# Side-chain swaps in a minibinder against a Bacillaceae post-transcriptional regulator

The target is a post-transcriptional regulator from Bacillaceae, possibly a single domain of it.

Target sequence: MGHLTLADYLEQLWVKGFKLSDEQVRFIYFGKQYTGANDDLARVAIKTTLRLQYQFDGSFYISLLELLKEHNIGTRQDAIALFKKKGLQ

The binder begins as an 89-residue helical protein: MKKEEFLEEMAEILVENPGADAIEIFRIFRERFGKKNPSSKQWNVLGVFLVARDEGGYEKAAEIAESLSEEEVRKFFRELLEKIKEKYQ

This is the structural model for those sequences.
Amino acid sequence: MGHLTLADYLEQLWVKGFKLSDEQVRFIYFGKQYTGANDDLARVAIKTTLRLQYQFDGSFYISLLELLKEHNIGTRQDAIALFKKKGLQ
Amino acid sequence: MKKEEFLEEMAEILVENPGADAIEIFRIFRERFGKKNPSSKQWNVLGVFLVARDEGGYEKAAEIAESLSEEEVRKFFRELLEKIKEKYQ
Repeated sequence: MGHLTLADYLEQLWVKGFKLSDEQVRFIYFGKQYTGANDDLARVAIKTTLRLQYQFDGSFYISLLELLKEHNIGTRQDAIALFKKKGLQ
Repeated sequence: MKKEEFLEEMAEILVENPGADAIEIFRIFRERFGKKNPSSKQWNVLGVFLVARDEGGYEKAAEIAESLSEEEVRKFFRELLEKIKEKYQ
């Protein structure tokens, strides 16, 4: 269970039936670049978005990454903790 | 946002900031129009278009527009490119 790459995670979602469109996948990578997030943070943001919105929502995803950047969050554990504190679990 | 308004504003920002990269343009758009509630698809299209333009200019953006899987997104990209051409004339 070490560090999954973002690509590995997206493939896992696809296999499990979460069929993200090409446009959504491209935007996921853009959002990571835009906010400077690492793969762990992007995965947490995607998972949180899917859990709370029941679909991929690009605006929500980007907002989660922006929140992590604002609080200088760098790890999966810290991201989960911050989201829990903000009621985003 | 209304589609026509989004296209007009995106084209204007691109023309007004010819040296700005995807990150800078996206930031400007987020700051100016985030409260006007662009749809998730509008945010996705913006991010994808900007990355394509950074990669290979408007020629690359046109190429990517034709490769996208959703017809609605392809149409949106074509309309955006037409609007930009109008402003550069």

The site is largely helical. It combines aromatic and aliphatic target residues (Phe27, Phe30, Tyr34, Phe56, Ile62) with charged ones (Glu23, Arg26, Asp57, Glu66) and small ones (Ser21, Gly58, Ser59, Ser63). All structures and binding outcomes here are computed, not measured.

Each design is built on and compared with the best so far, called the reference, and its swaps are carried forward only if it takes that role. Residues belong to the binder unless assigned to the target.

## Isoleucine 23 to leucine, leucine 68 to histidine

Where Leu23 and His68 are introduced, predicted affinity falls sharply. Ile23, in helix 2, rests against target Gln33 and Tyr34, and the loop residue Leu68 against target Glu23. The variant cannot be placed reliably, so either altered branching or the polar ring could be responsible.

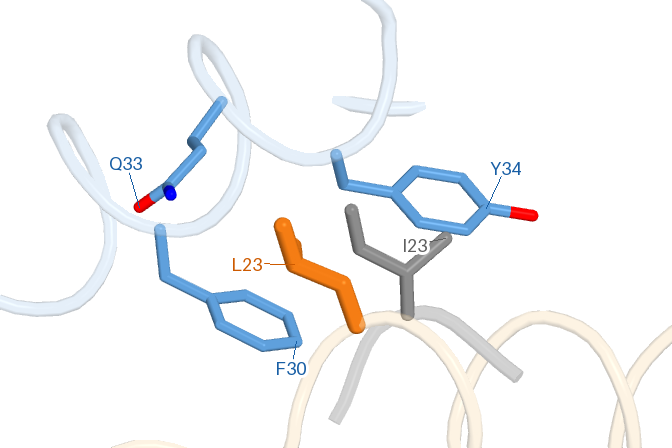
Isoleucine 23 to leucine near target Phe30, Gln33 and Tyr34, with the old side chain gray, the new orange and target residues blue. The close-ups each come from a single predicted structure, whose polar contacts are dashed; only those that persist from model to model count as bonds in the text.

## Serine 40 to tryptophan, glutamate 70 to tyrosine

In the Trp40/Tyr70 variant, the modelled interaction is weakened and its geometry uncertain. Ser40, in helix 3, touches target Asp57 and hydrogen-bonds to the target's Gly58 backbone. An indole may be too bulky there, outweighing any relief from removing Glu70's charge near target Glu23.

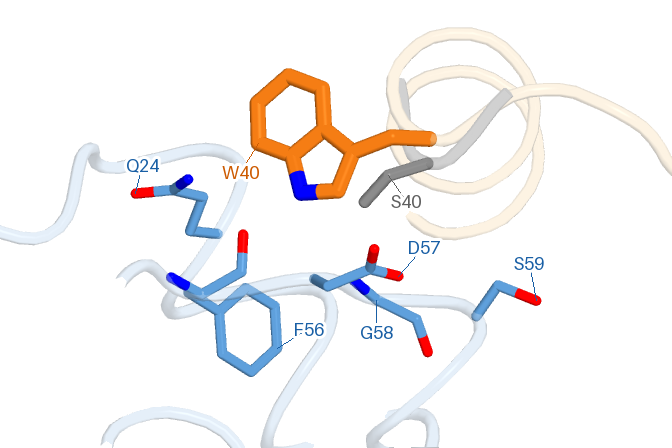
Serine 40 to tryptophan, overlaid on the earlier pose, near target Asp57 and Gly58.

## Tryptophan 43 to arginine

Arg43 is likely to be highly detrimental to binding, and no dependable complex emerges. Trp43, in helix 3, lies against target Ser59. A flexible, charged chain probably substitutes poorly for a flat ring.

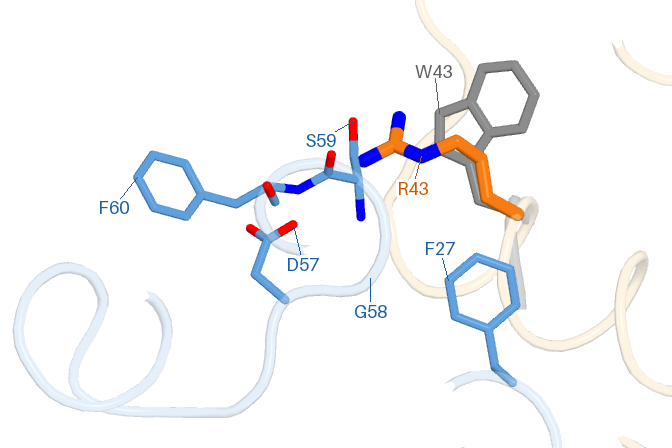
Tryptophan 43 to arginine, overlaid on the earlier pose, near target Phe27 and Ser59.

## Alanine 22 to serine, valine 48 to isoleucine

The Ser22/Ile48 pair is predicted to underperform the reference, with no settled binding mode. Ala22, in helix 2, only grazes target Phe30, while Val48, in helix 3, contacts target Arg26. Isoleucine adds bulk with nothing to complement that charge, though serine may share the blame.

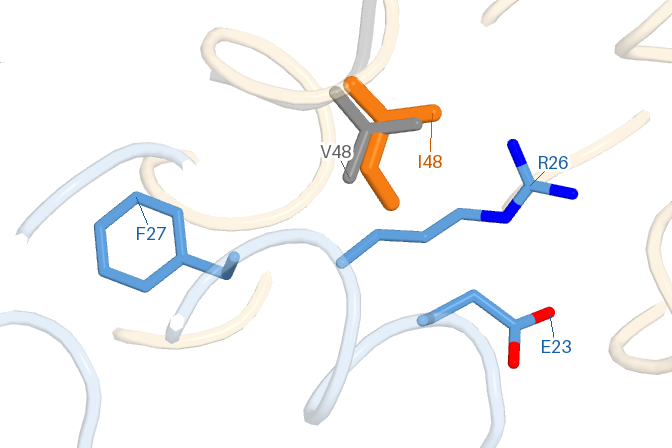
Valine 48 to isoleucine near target Glu23, Arg26 and Phe27.

## Alanine 22 to leucine, asparagine 44 to glutamate

For the Leu22/Glu44 mutant, computed binding is greatly diminished and placement is unreliable. Asn44, in helix 3, meets target Phe27. Glutamate would put a negative charge beside that ring and near target Glu23, while leucine may crowd the space Ala22 occupies.

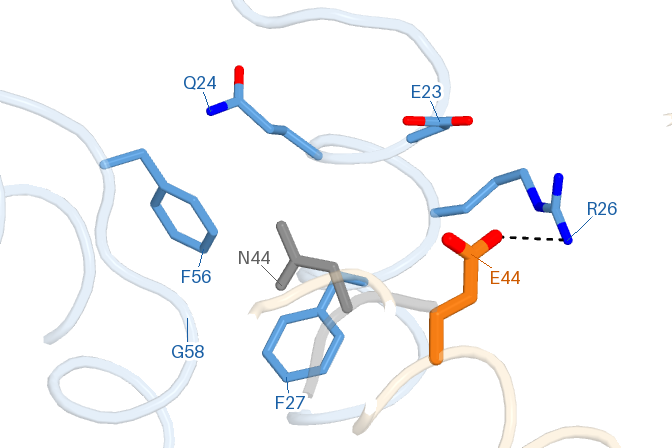
Asparagine 44 to glutamate near target Glu23, Phe27 and Phe56.

## Isoleucine 23 to phenylalanine, arginine 30 to asparagine

With Phe23 and Asn30, predicted affinity drops steeply, leaving no trustworthy pose. Arg30, in helix 2, hydrogen-bonds to target Ser63 and forms a salt bridge with target Glu66. Asparagine lacks both the reach and the charge, and phenylalanine may also fit poorly against target Tyr34.

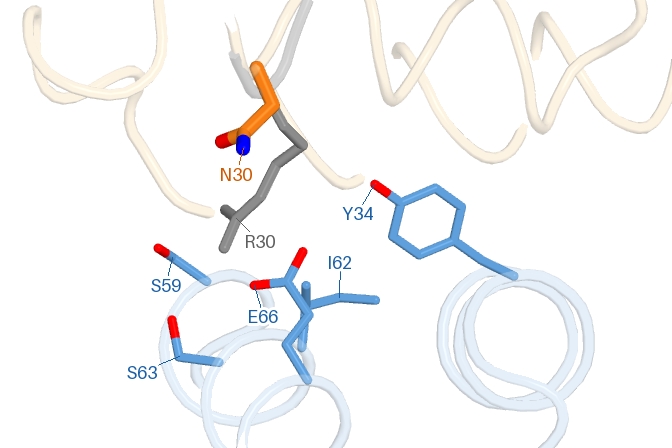
Arginine 30 to asparagine, overlaid on the earlier pose, near target Ser63 and Glu66.

## Alanine 22 to glutamate, tryptophan 43 to proline

In the Glu22/Pro43 variant, the modelled interaction is much weakened and cannot be located with confidence. Proline removes the ring lying on target Ser59 and may distort helix 3, while glutamate brings charge toward target Phe30.

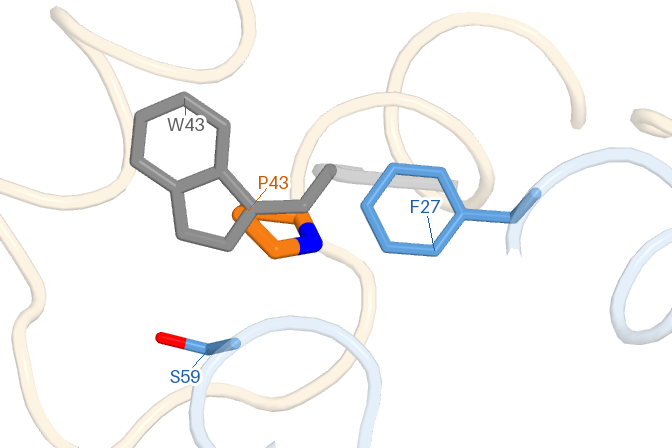
Tryptophan 43 to proline, overlaid on the earlier pose, near target Phe27 and Ser59.

## Valine 48 to asparagine

Asn48 is likely to benefit binding, and this design becomes the reference. Valine merely leans on target Arg26. Asparagine keeps that contact, hydrogen-bonds to the arginine and reaches the target's Glu23 backbone. An amide both donates and accepts hydrogen bonds, which plausibly suits this polar patch. Ser40 also gains hydrogen bonds to target Asp57 and the Ser59 backbone.

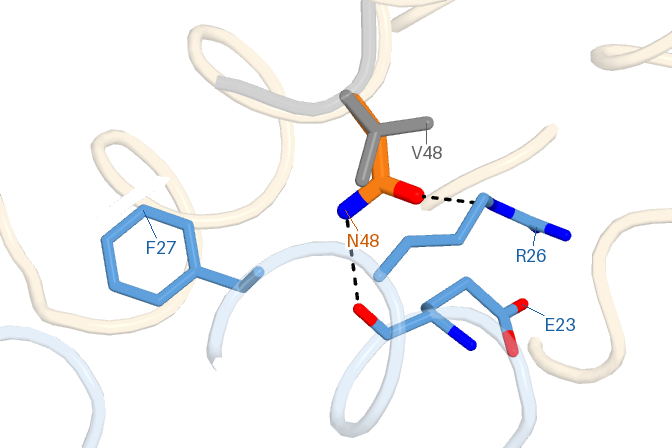
Valine 48 to asparagine near target Glu23 and Arg26.

## Arginine 27 to isoleucine, arginine 30 to glutamine, serine 69 to glycine

The Ile27/Gln30/Gly69 set is predicted to fall far below the reference, without a credible pose. It replaces Arg27, which lay against target Tyr34, removes the charge pairing with target Glu66, and deletes a loop hydroxyl bonded to target Glu23. These costs cannot be separated.

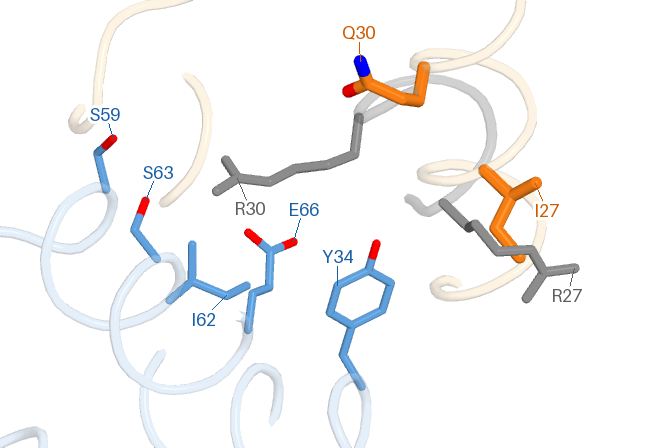
Arginine 30 to glutamine and arginine 27 to isoleucine, overlaid on the earlier pose, near target Tyr34 and Glu66.

## Asparagine 48 to aspartate, glutamate 70 to leucine

For the Asp48/Leu70 mutant, computed binding is severely diminished and the arrangement unresolved. Aspartate might attract target Arg26, but it cannot donate a hydrogen bond to the target's Glu23 backbone and may repel that residue's side chain. Glu70 makes only marginal contact, so position 48 is the likelier cause.

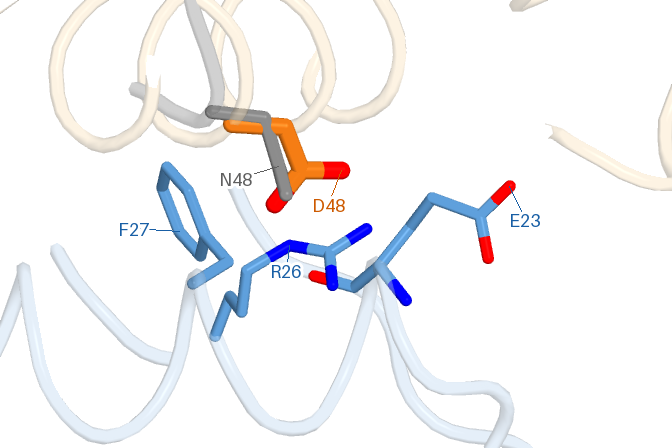
Asparagine 48 to aspartate, overlaid on the earlier pose, near target Glu23 and Arg26.

## Asparagine 44 to isoleucine, valine 51 to methionine, serine 67 to threonine

Where Ile44, Met51 and Thr67 are combined, predicted affinity climbs substantially, giving a new reference. Asn44 by now touches only target Glu23, whereas isoleucine also reaches target Phe27 and Phe56, natural partners for a nonpolar side chain. Met51, in helix 3, adds target Arg26 to valine's contact with target Phe30. Thr67, in helix 4, just brushes target Asp22. This design alone cannot apportion the gain.

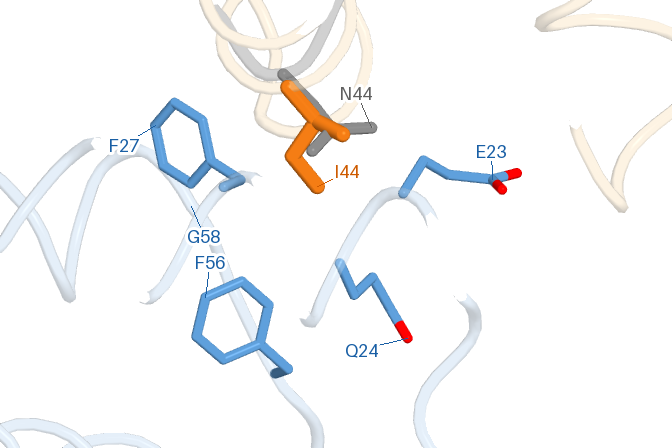
Asparagine 44 to isoleucine near target Glu23, Phe27 and Phe56.

## Methionine 51 to valine

In the Val51 variant, the modelled interaction is essentially preserved, and the reference keeps methionine. Valine retains target Phe30 but loses target Arg26, to which Thr67 now hydrogen-bonds. Methionine's length therefore seems dispensable, pointing to Ile44, perhaps with Thr67, for the preceding gain.

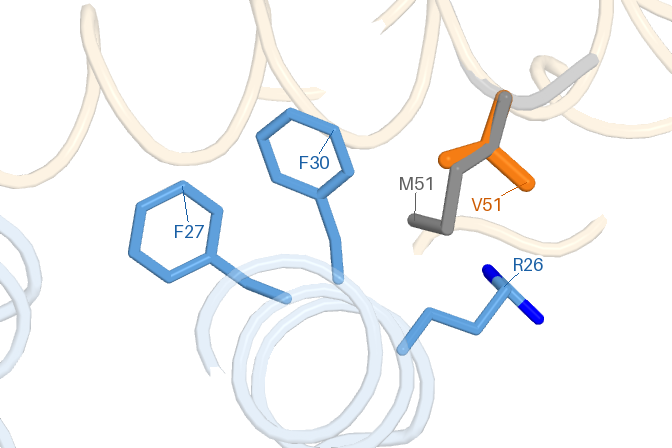
Methionine 51 to valine near target Arg26 and Phe30.

## Tryptophan 43 to tyrosine, valine 73 to arginine

Tyr43 and Arg73 together are likely beneficial for binding, and both enter the reference. Tyrosine maintains tryptophan's contacts with target Phe27 and Ser59. Val73, in helix 5, scarcely reaches target Glu23, but arginine forms a salt bridge with it and hydrogen-bonds to target Ser21. Thr67 also bonds to target Arg26, and Ile23 meets target Phe30. Charge pairing is a plausible, though unisolated, explanation.

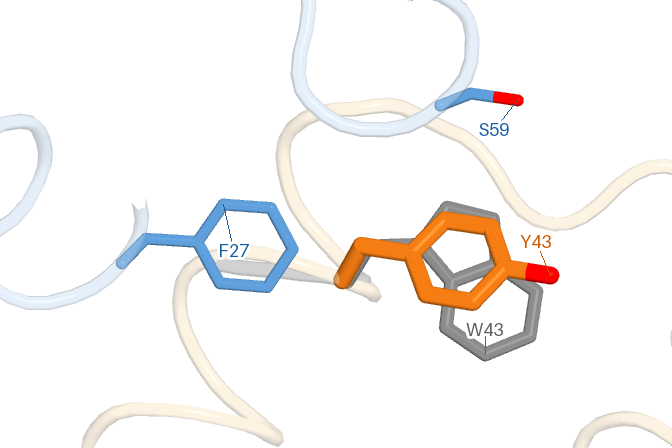
Tryptophan 43 to tyrosine near target Phe27 and Ser59.

## Leucine 68 to tyrosine

Tyr68 is predicted to underperform the reference by a wide margin. It contacts target Glu23 as leucine does, but hydrogen bonds disappear from Thr67 to target Arg26, from the Ser69 backbone to target Glu23, and from Arg73 to target Ser21. The larger ring probably displaces the loop.

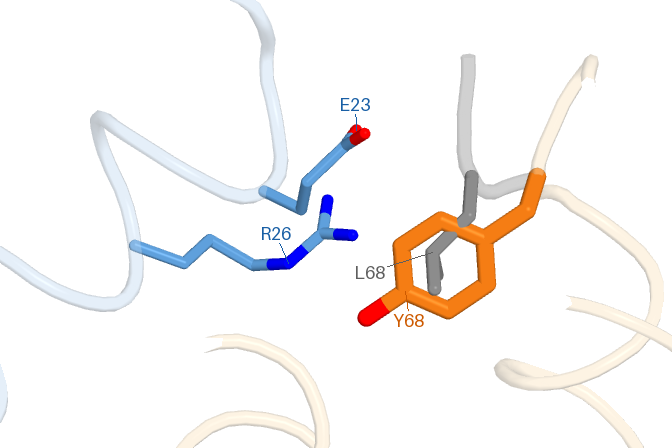
Leucine 68 to tyrosine near target Glu23 and Arg26.

## Phenylalanine 26 to aspartate, asparagine 48 to serine

For the Asp26/Ser48 mutant, computed binding is strongly diminished, with no convincing complex. Phe26, in helix 2, nestles among target Phe30, Tyr34 and Ile62, where burying a carboxylate should be costly. Serine is probably too short to reproduce Asn48's hydrogen bonds.

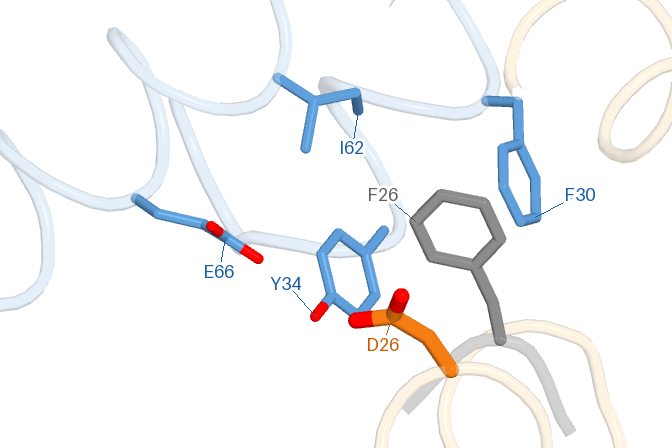
Phenylalanine 26 to aspartate, overlaid on the earlier pose, near target Phe30, Tyr34 and Ile62.

## Leucine 14 to isoleucine, tyrosine 43 to histidine

With Ile14 and His43, predicted affinity rises, and the reference adopts both. Histidine keeps target Phe27 and Ser59 and adds target Gly58 and Ile62, suggesting that a compact ring sits more snugly. Arg30 gains contact with target Tyr34 and recovers its hydrogen bond to target Ser63. Neither residue at position 14, in helix 1, steadily touches the target, so any contribution there is presumably indirect.

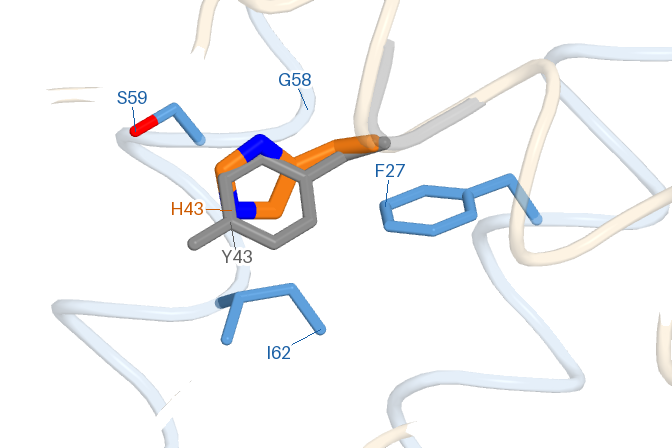
Tyrosine 43 to histidine near target Phe27, Gly58, Ser59 and Ile62.

## Arginine 30 to phenylalanine, serine 40 to asparagine

In the Phe30/Asn40 variant, the modelled interaction is greatly weakened. Asparagine reproduces serine's contacts, but phenylalanine makes no lasting ones, forfeiting arginine's links to target Tyr34, Ile62, Ser63 and Glu66. Phe26 and His43 also lose target Ile62, implicating position 30 in holding this region together.

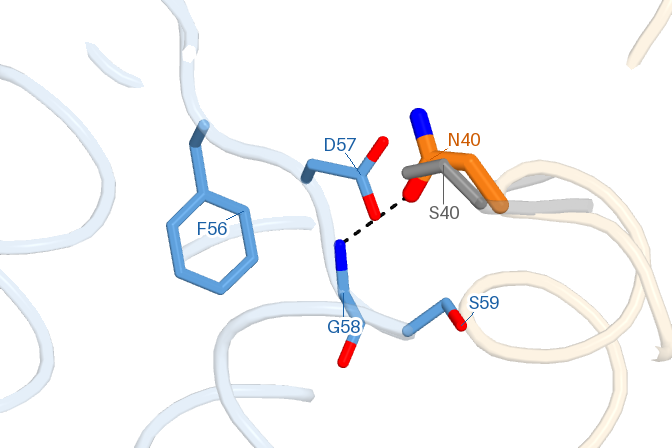
Serine 40 to asparagine near target Asp57 and Gly58.

## The resulting binder

The best design overall carries Ile14, His43, Ile44, Asn48, Met51, Thr67 and Arg73. It is predicted to bind far better than the starting design, through a confidently modelled interface.

Its sequence is: MKKEEFLEEMAEIIVENPGADAIEIFRIFRERFGKKNPSSKQHIVLGNFLMARDEGGYEKAAEIAETLSEEERRKFFRELLEKIKEKYQ

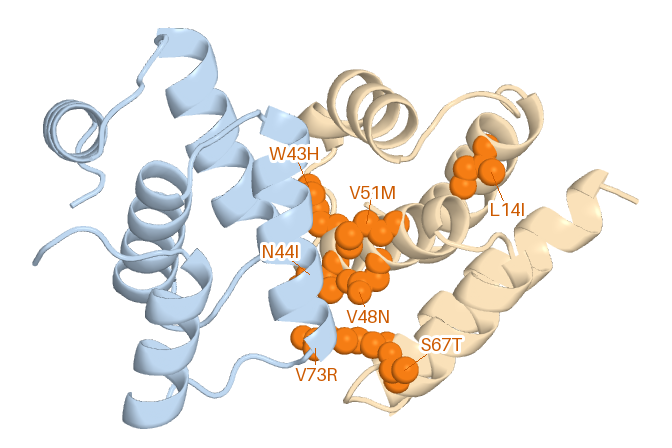
The whole final complex, with the target pale blue, the binder pale orange and side chains that differ from the start as orange spheres.

## What the target wants from a binder

The predictions favor a nonpolar center with matched polar edges, although many positions were varied only in combination. Ile23, Phe26, Ile44 and either methionine or valine at 51 cover the target's Phe27, Phe30, Tyr34, Phe56 and Ile62. Position 43 suits a flat ring, with histidine in the best design.

At one edge, Arg30 supplies the length and charge to reach target Ser63 and Glu66. At the other, a neutral amide at 48 bridges target Glu23 and Arg26, supported by Thr67, Ser69 and a positive charge at 73. Position 40 appears to need a small polar side chain beside target Gly58.

The predictions argue against arginine or proline at 43, tyrosine at 68 and, less directly, acids at 26, 44 or 48, a large ring at 40, and replacing Ala22, Ile23 or Arg30.